# Side-chain swaps in a nanobody against a sugar transporter ATPase

The target is the ATPase subunit of an ABC-type sugar transport system from *Rhizobium mongolense*.

Target sequence: MNLFEGRVGEGQFHLDQGVMLPLPPCETPADVHTYGVRPEHLTISETGIPATVLVVEPTGAETHVVMLIGSQTAAMVLHDRVTLRLGEAIKVVPDLSKTHLFSSKGMRLN

Starting nanobody, numbered sequentially along the chain: QVKLQESGGGLVQPGESLTLSCAVSVRGFEKYLLGWYRQAPGKQREMVASIHFFGIYQYLDSVKGRFTVSRDNTKNTVKLQMNSLKPEDTAIYYCNAQGATIYDNARYWGQGTQVTVSS

The predicted pose of the binder on its target:
């Protein structure tokens, strides 16, 4: 699972480098410190979270992608045939129903 | 197991320079995202500089032009050259390595090295 450290502000989860992750449309807990999403719950979109492609590994039915989001590495698993290049700028979106929020003490909040 | 050991911290006067070094014990060192973070008393840990295995660099805005991060893949080291040091740069500096695999993107931390810039 990808784990991002940051803080909630203005209805979004703020990373470094000015990058923001979308929060689920429910009540935001007071002490959110970590945002979790599994690689299979990320998809490429025309709009979304900016990412830079670092690694592309085709594995037959799947394509495994490692990317940079802010200053943090993240993994994504795609089932489509997608042509991606090293250093390519892409946009990704999480399945918000599958996102995990954690407190500063590591307690799951959703 | 990934092990990180920082060195090069110390007490300096404003305007002086320091070079921090981190020895990283890991297989596949070239595949890691490497960086330097710092934490001052009563503040949150913040990213100072990072360097990717493809030569992409990131810097905290307040250190741009003063600090330079570099890596040596033959010696498995990452360095932070800190020039024109200011009292606000006083902090514990931590070396960081992030795995860049689809199976593991865990973060590894050193013990930290103190940098103190006298006022």
């Amino acid at each position: 699972m990808n784990l991002f450290e940051g803080r909630v502000g203005e209805g979004q989860f703020h990373l470094d480098q000015g990058v923001m992750l979308p929060l689920p449309p429910c009540e935001t807990p007071a002490d959110v410190h970590t945002y979790g999403v599994r690689p299979e719950h990320l998809t490429i979109s025309e709009t979304g979270i900016p990412a830079t492609v670092l690694v592309v590994e085709p594995t037959g039915a799947e394509t495994h992608v490692v990317m940079l989001i802010g200053s943090q590495t993240a993994a994504m698993v795609l089932h489509d045939r997608v042509t991606l290049r090293l250093g390519e700028a892409i946009k990704v979106v999480p399945d918000l129903s599958k996102t995990h929020l954690f407190s500063s003490k590591g307690m799951r909040l959703n | 197991q990934v092990k990180l050991q920082e060195s090069g911290g110390g007490l300096v006067q404003p305007g002086e320079s320091l070079t921090l070094s981190c020895a990283v014990s890991v297989r596949g060192f070239e595949k890691y995202l490497l960086g330097w973070y710092r934490q001052a008393p009563g503040k949150q840990r913040e990213m100072v500089a990072s360097i990717h295995f493809f030569g992409i660099y990131q810097y905290l805005d307040s250190v741009k032009g003063r600090f330079t991060v570099s890596r040596d893949n033959t010696k498995n080291t990452v360095k932070l050259q800190m020039n024109s040091l200011k009292p606000e740069d006083t902090a514990i500096y931590y070396c960081n390595a992030q795995g860049a695999t689809i199976y593991d993107n865990a973060r590894y931390w050193g013990q930290g090295t103190q940098v103190t810039v006298s006022s």

Every structure and binding effect described here is computed, and none is measured.

## Mutant 1: Q58→N

The binder's Q58, in CDR2, rests against target Q17 and S71 and hydrogen-bonds to the backbone of target G70. The bottom line on Q58→N is poorer predicted binding, so the starting design remains the running best.

The mutant cannot be placed on the target with confidence, which leaves its contacts unknown. Asparagine keeps the amide but is one methylene shorter, so it may fall short of the target backbone.

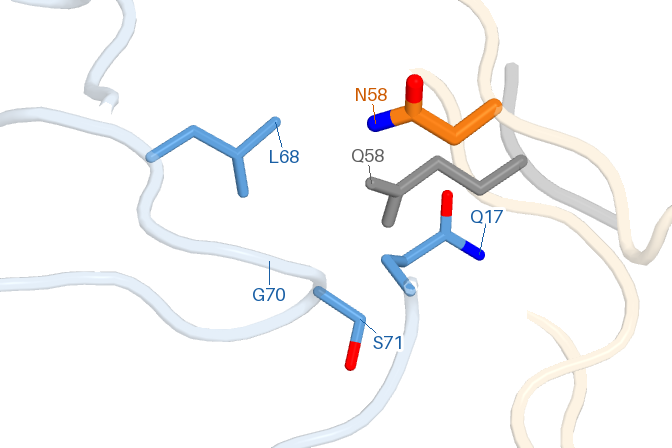
Q58→N near target Q17, L68, G70 and S71, with the old side chain gray, the new one orange and target residues blue. The close-ups each come from a single predicted structure, whose polar contacts are dashed; the text goes by what most predictions agree on, which may be fewer bonds.

## Mutant 2: I56→T

In the starting design, CDR2 residue I56 makes no consistent contact with the target. With I56→T present, modelled binding appears unaffected, and the swap is not kept.

Threonine finds no lasting partner either, which probably explains the tolerance. Elsewhere, binder M47 meets target Q17, while binder F53 and Q58 lose touch with target V55 and S71, respectively.

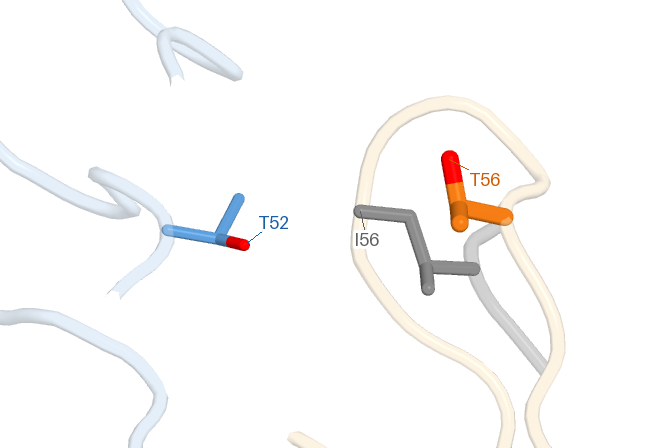
I56→T beside target T52.

## Mutant 3: I102→Y

The binder's I102, in CDR3, lies against target H64 and A75. Binding-wise, the I102→Y variant is predicted to be improved, and it becomes the running best.

Tyrosine keeps those partners and also reaches target P39 and V77. The likely benefit is that a longer side chain covers nonpolar surface that isoleucine, branched close to the backbone, leaves exposed.

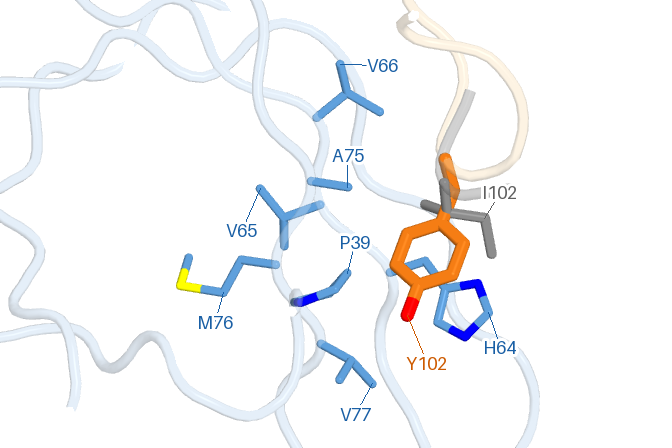
I102→Y among target P39, H64, A75 and V77.

## Mutant 4: F53→S

The ring of binder F53, in CDR2, leans on target L54. The expected effect of F53→S is that binding gets stronger, so S53 joins Y102 in the running best.

Serine itself has no stable contact, but binder I56 now meets target L54 and L86, and binder Q58 trades its packing against target Q17 for a hydrogen bond. Removing the ring may let the loop settle more favorably: a residue that touches the target can still hinder its neighbors.

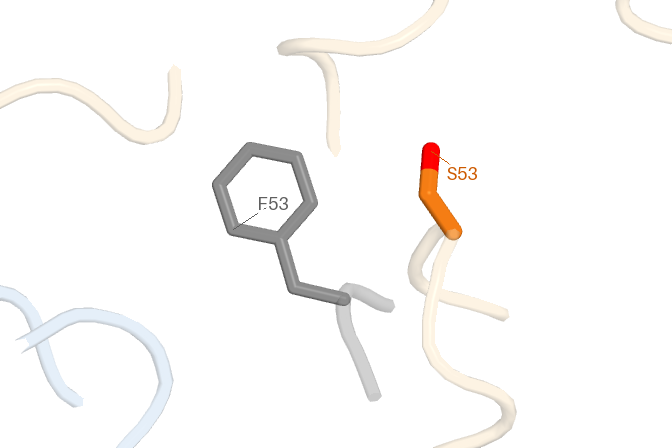
F53→S with the old binder laid onto the new pose, and no target residue close enough to draw.

## Mutant 5: N105→D

In CDR3, binder N105 forms a hydrogen bond with target N2. The binder with N105→D is predicted to be a far weaker hit than the running best, and N105 stays.

No reliable bound arrangement emerges, so any explanation is tentative. Aspartate has nearly the shape of asparagine, but its side chain cannot donate a hydrogen bond, and its negative charge is costly to shield from water.

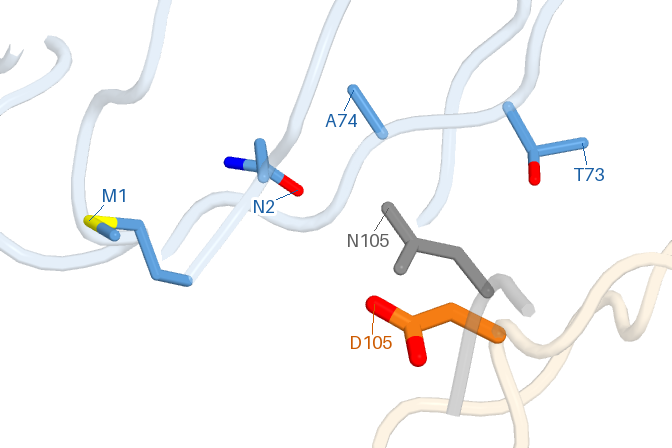
N105→D near target M1, N2, T73 and A74.

## Mutant 6: L33→Y

The binder's L33, in CDR1, sits against target T73. If L33→Y goes ahead, the running best is expected to remain the better binder, so leucine is retained.

Tyrosine keeps target T73 and adds target L54. Binder H52 and Q58 gain some packing, but Q58 loses its hydrogen bond to target Q17. The larger ring may be displacing its neighbors, and extra contact evidently need not help.

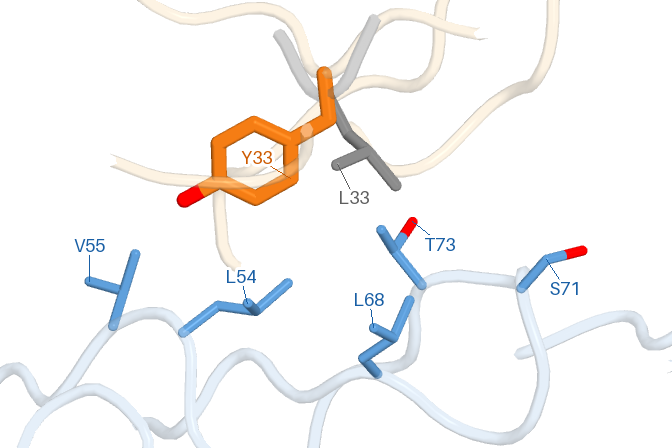
L33→Y beside target L54, L68 and T73.

## Mutant 7: A100→Y

The small CDR3 residue A100 only grazes target L54, V55, V66 and T73. The bottom line on A100→Y is much poorer computed binding, and the swap is dropped.

Tyrosine presses against target V55 and V66, but the binder loses packing from Q98 to target T73 and from Y102 to target A75, along with the Q58 hydrogen bond to target Q17. The space around alanine is probably too tight for a ring, which then props the surfaces apart.

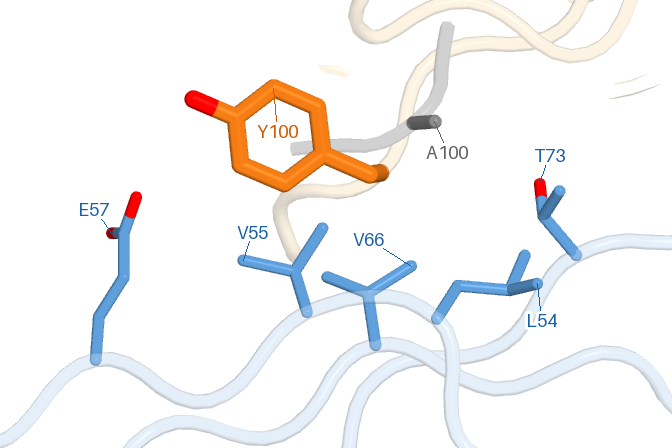
A100→Y among target L54, V55, V66 and T73.

## Mutant 8: R107→H

Binder R107, in CDR3, lies along target E5 in a salt bridge and hydrogen-bonds to target Q72 and the backbone of target L3. With R107→H present, predicted binding appears greatly diminished, so arginine stays.

Histidine merely brushes target Q72. Binder Q98 gains contacts, but I56 and Q58 lose some. Shorter and mostly uncharged at neutral pH, histidine presumably cannot replace arginine's reach and hydrogen-bond donors.

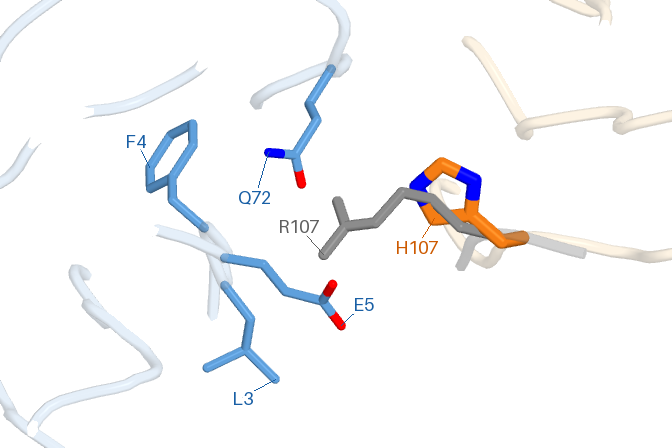
R107→H near target L3, F4, E5 and Q72.

## Mutant 9: F54→T

The binder's F54, in CDR2, touches target L86. The predicted effect of F54→T is that binding gets much stronger. The running best now carries S53, T54 and Y102.

Threonine still touches target L86 and nothing else shifts, so the contacts do not explain the gain. One possibility is that a small polar residue suits this loop better than a large hydrophobic ring.

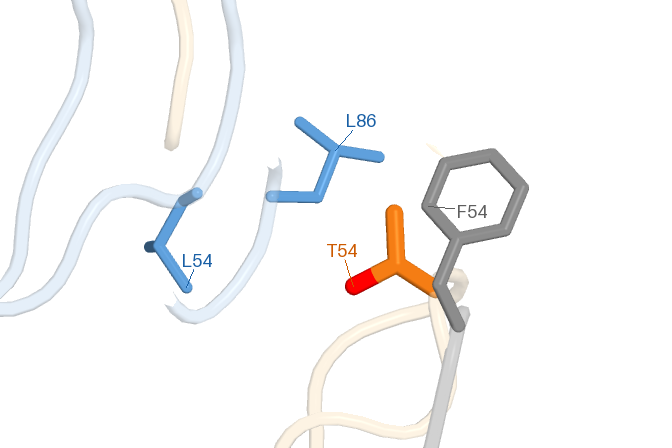
F54→T beside target L54 and L86.

## Mutant 10: Y102→F

Binder Y102 covers target P39, H64, A75 and V77. The binder with Y102→F is modelled as a comparable hit to the running best, which keeps tyrosine.

Phenylalanine covers the same residues. Because it differs only in lacking the hydroxyl, that group seems to contribute little on this largely nonpolar patch.

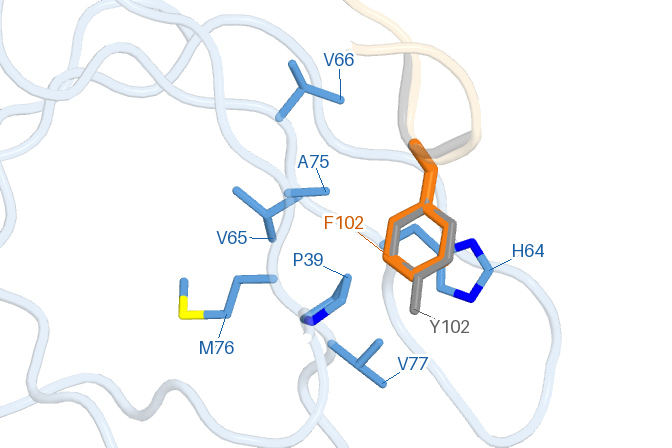
Y102→F among target P39, H64, A75 and V77.

## Mutant 11: L33→F

In CDR1, binder L33 still rests on target T73. If L33→F goes ahead, the running best is predicted to be the better binder, so the swap is set aside.

Phenylalanine touches target L68 as well as T73, with no losses elsewhere. The contacts offer no reason for the decline, although a flat ring may fit less comfortably than leucine.

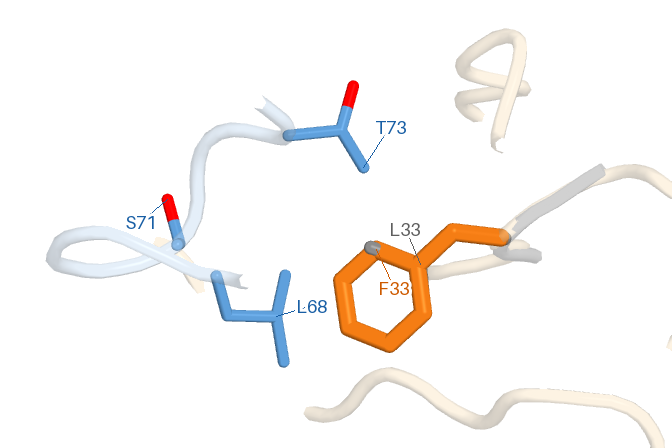
L33→F beside target L68, S71 and T73.

## Mutant 12: Y102→L

This swap removes the binder's aromatic ring from the patch formed by target P39, H64, A75 and V77. The bottom line on Y102→L is that predicted binding is unaffected, and Y102 stays.

Leucine keeps all of those but A75. Meanwhile, binder N105 takes over from R107 in bonding to the backbone of target L3, and R107 loses its bond to target Q72. Aromaticity looks optional: what tyrosine, phenylalanine and leucine share, and isoleucine lacks, is contact with target P39 and V77.

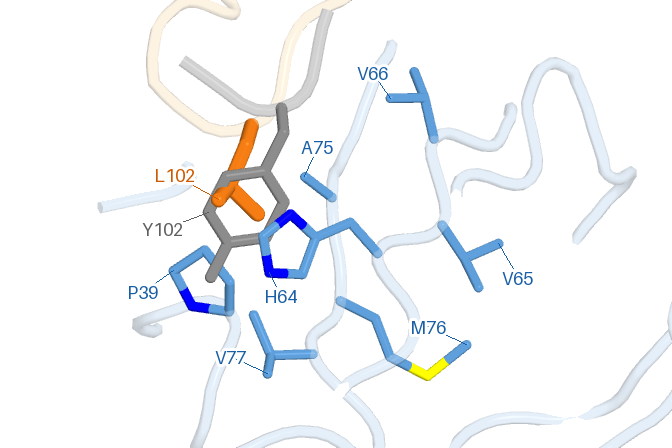
Y102→L among target P39, H64, A75 and V77.

## Mutant 13: L34→M

Binder L34, in CDR1, has no persistent partner on the target. Binding-wise, the L34→M variant is computed to be unchanged, and it is not carried forward.

Methionine also stays out of the interface. This position probably faces into the nanobody, where either hydrophobic side chain can serve.

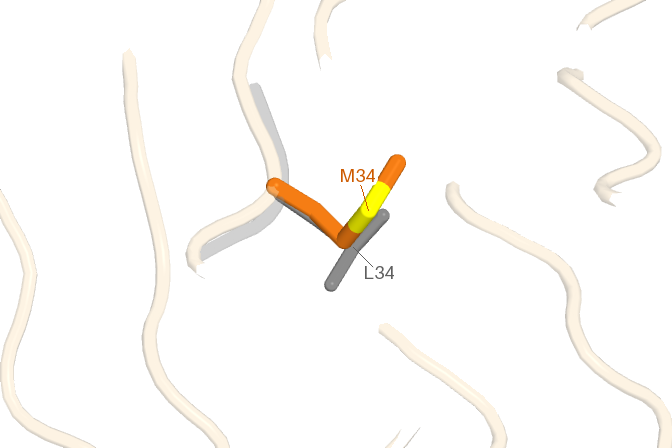
L34→M, with no target residue near enough to be drawn.

## Mutant 14: L33→A

Here binder L33, which contacts target T73, is trimmed to a methyl side chain. The expected effect of L33→A is that binding gets much weaker, so leucine remains.

Alanine hardly reaches target T73. Binder H52 moves from target L54 to L68, binder I56 leaves target L54 and L86, and binder M47 picks up target D16 and Q17. Leucine may therefore act as a spacer that keeps CDR2 aligned with its patch.

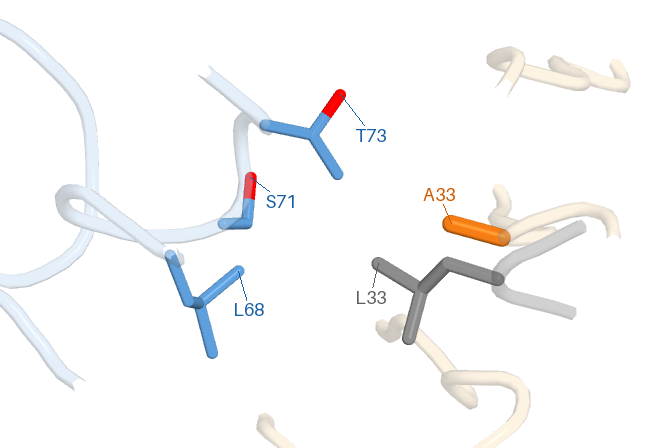
L33→A beside target L68, S71 and T73.

## Mutant 15: L33→Y with T54 present

Tyrosine again replaces binder L33 against target T73, now in a design carrying T54. This binder is predicted to be a comparable hit to the running best, which keeps L33.

The ring touches target L68 and T73 and disturbs no other contact. In mutant 6, the same swap meets target L54 and fares worse, so its effect seems to depend on the surrounding sequence.

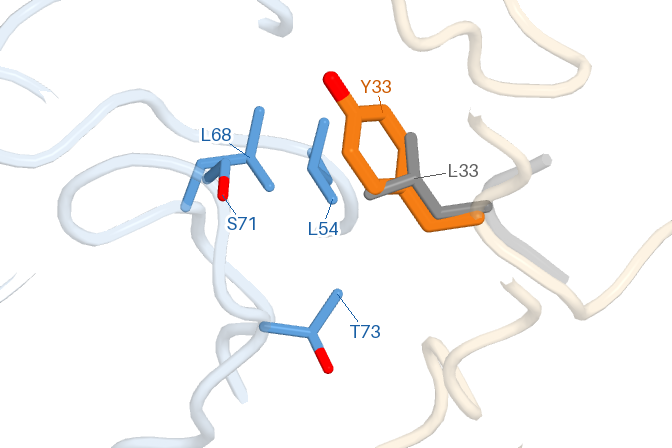
L33→Y near target L54, L68, S71 and T73.

## Mutant 16: Q98→S

Binder Q98, in CDR3, hydrogen-bonds to the backbone of target S71 and T73 and also lies against T73. With Q98→S present, modelled binding appears diminished, and glutamine is kept.

Serine only skims target T73. The hydrogen bond from binder Y37 to target S71 disappears, and binder I56 slips from target L54 and L86 toward T52. Serine is polar too, but probably too short to bridge to the target backbone.

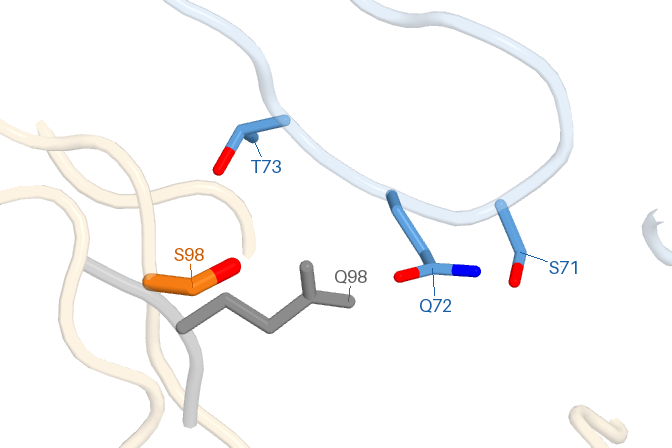
Q98→S beside target S71, Q72 and T73.

## Mutant 17: H52→Y

The binder's H52, in CDR2, rests against target L54. Binding-wise, the H52→Y variant is predicted to be unchanged, so histidine stays.

Tyrosine keeps that contact and extends to target V55, while binder T54 and I56 both let go of target L86. The gain and the losses plausibly cancel.

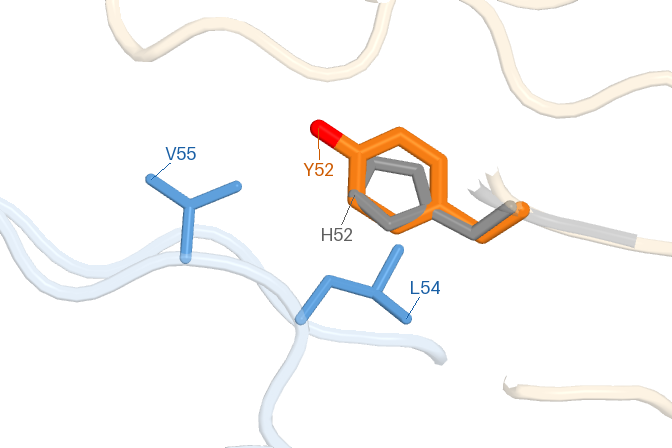
H52→Y beside target L54 and V55.

## Mutant 18: I56→L

In the running best, CDR2 residue I56 contacts target L54, L86 and G87. If I56→L goes ahead, the running best is expected to be matched as a binder, and the swap is not adopted.

Leucine holds on to target L54 alone. This suggests that the contacts with target L86 and G87 add little from this position.

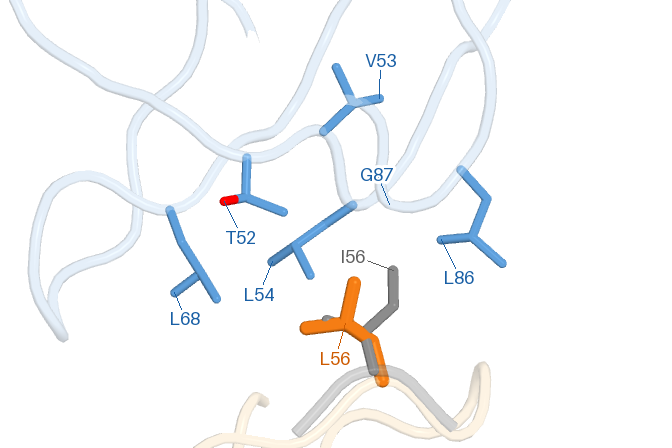
I56→L among target T52, L54, L86 and G87.

## Mutant 19: T101→I

Binder T101, in CDR3, makes only glancing contact with target V66. The bottom line on T101→I is poorer predicted binding, so threonine is retained.

Isoleucine finds no regular partner, binder Y102 loses target A75, and binder I56 loses target G87. Those same contacts vanish harmlessly in mutants 12 and 18, so they explain little. An exposed hydrophobic group or an altered loop shape may be responsible.

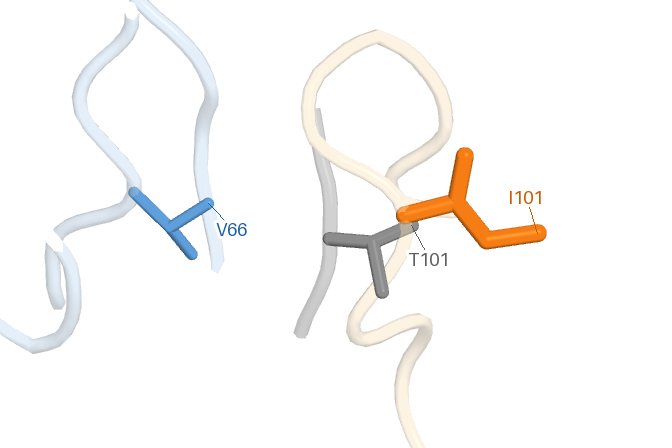
T101→I beside target V66.

## The overall best: F53→S, F54→T and I102→Y

The best design is mutant 9, which has a confidently modelled interface and is predicted to bind far better than the start.

Final sequence: QVKLQESGGGLVQPGESLTLSCAVSVRGFEKYLLGWYRQAPGKQREMVASIHSTGIYQYLDSVKGRFTVSRDNTKNTVKLQMNSLKPEDTAIYYCNAQGATYYDNARYWGQGTQVTVSS

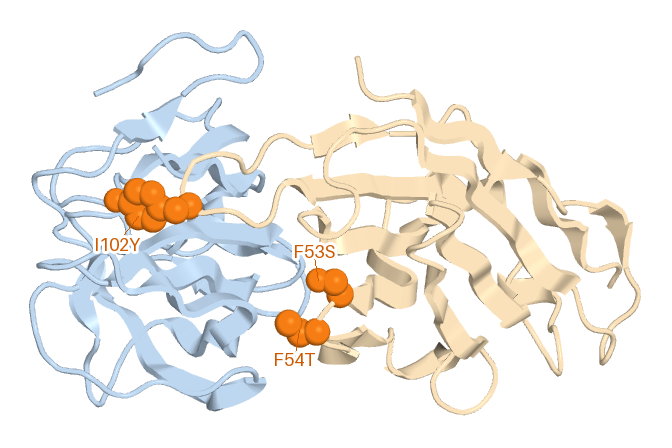
The whole final complex, with the target pale blue, the binder pale orange and the side chains changed by F53→S, F54→T and I102→Y as orange spheres.

## What this target wants from a binder

The predictions favor long polar side chains that reach the target's backbone. Binder Q58 bonds to target G70, binder Q98 to target S71 and T73, and binder R107 to target L3 as well as the Q72 side chain. A shorter replacement at each site lowers predicted binding. Binder Y37, M47 and the G99 backbone also engage target S71 or T73, though no swap tests them.

On the nonpolar patches, the predictions favor fit over bulk. Binder position 102 needs to reach target P39 and V77, which tyrosine, phenylalanine and leucine do about equally well. Near target L54 and L86, serine at binder position 53 and threonine at 54 outperform phenylalanine, while H52 and I56 supply packing and tolerate tyrosine and leucine, respectively. Against target T73, leucine suits binder position 33, where alanine is far worse and rings at best draw level.

The predictions also argue against a bulky ring at binder position 100, isoleucine at 101 and aspartate at 105, so even positions with little direct contact are not free to vary.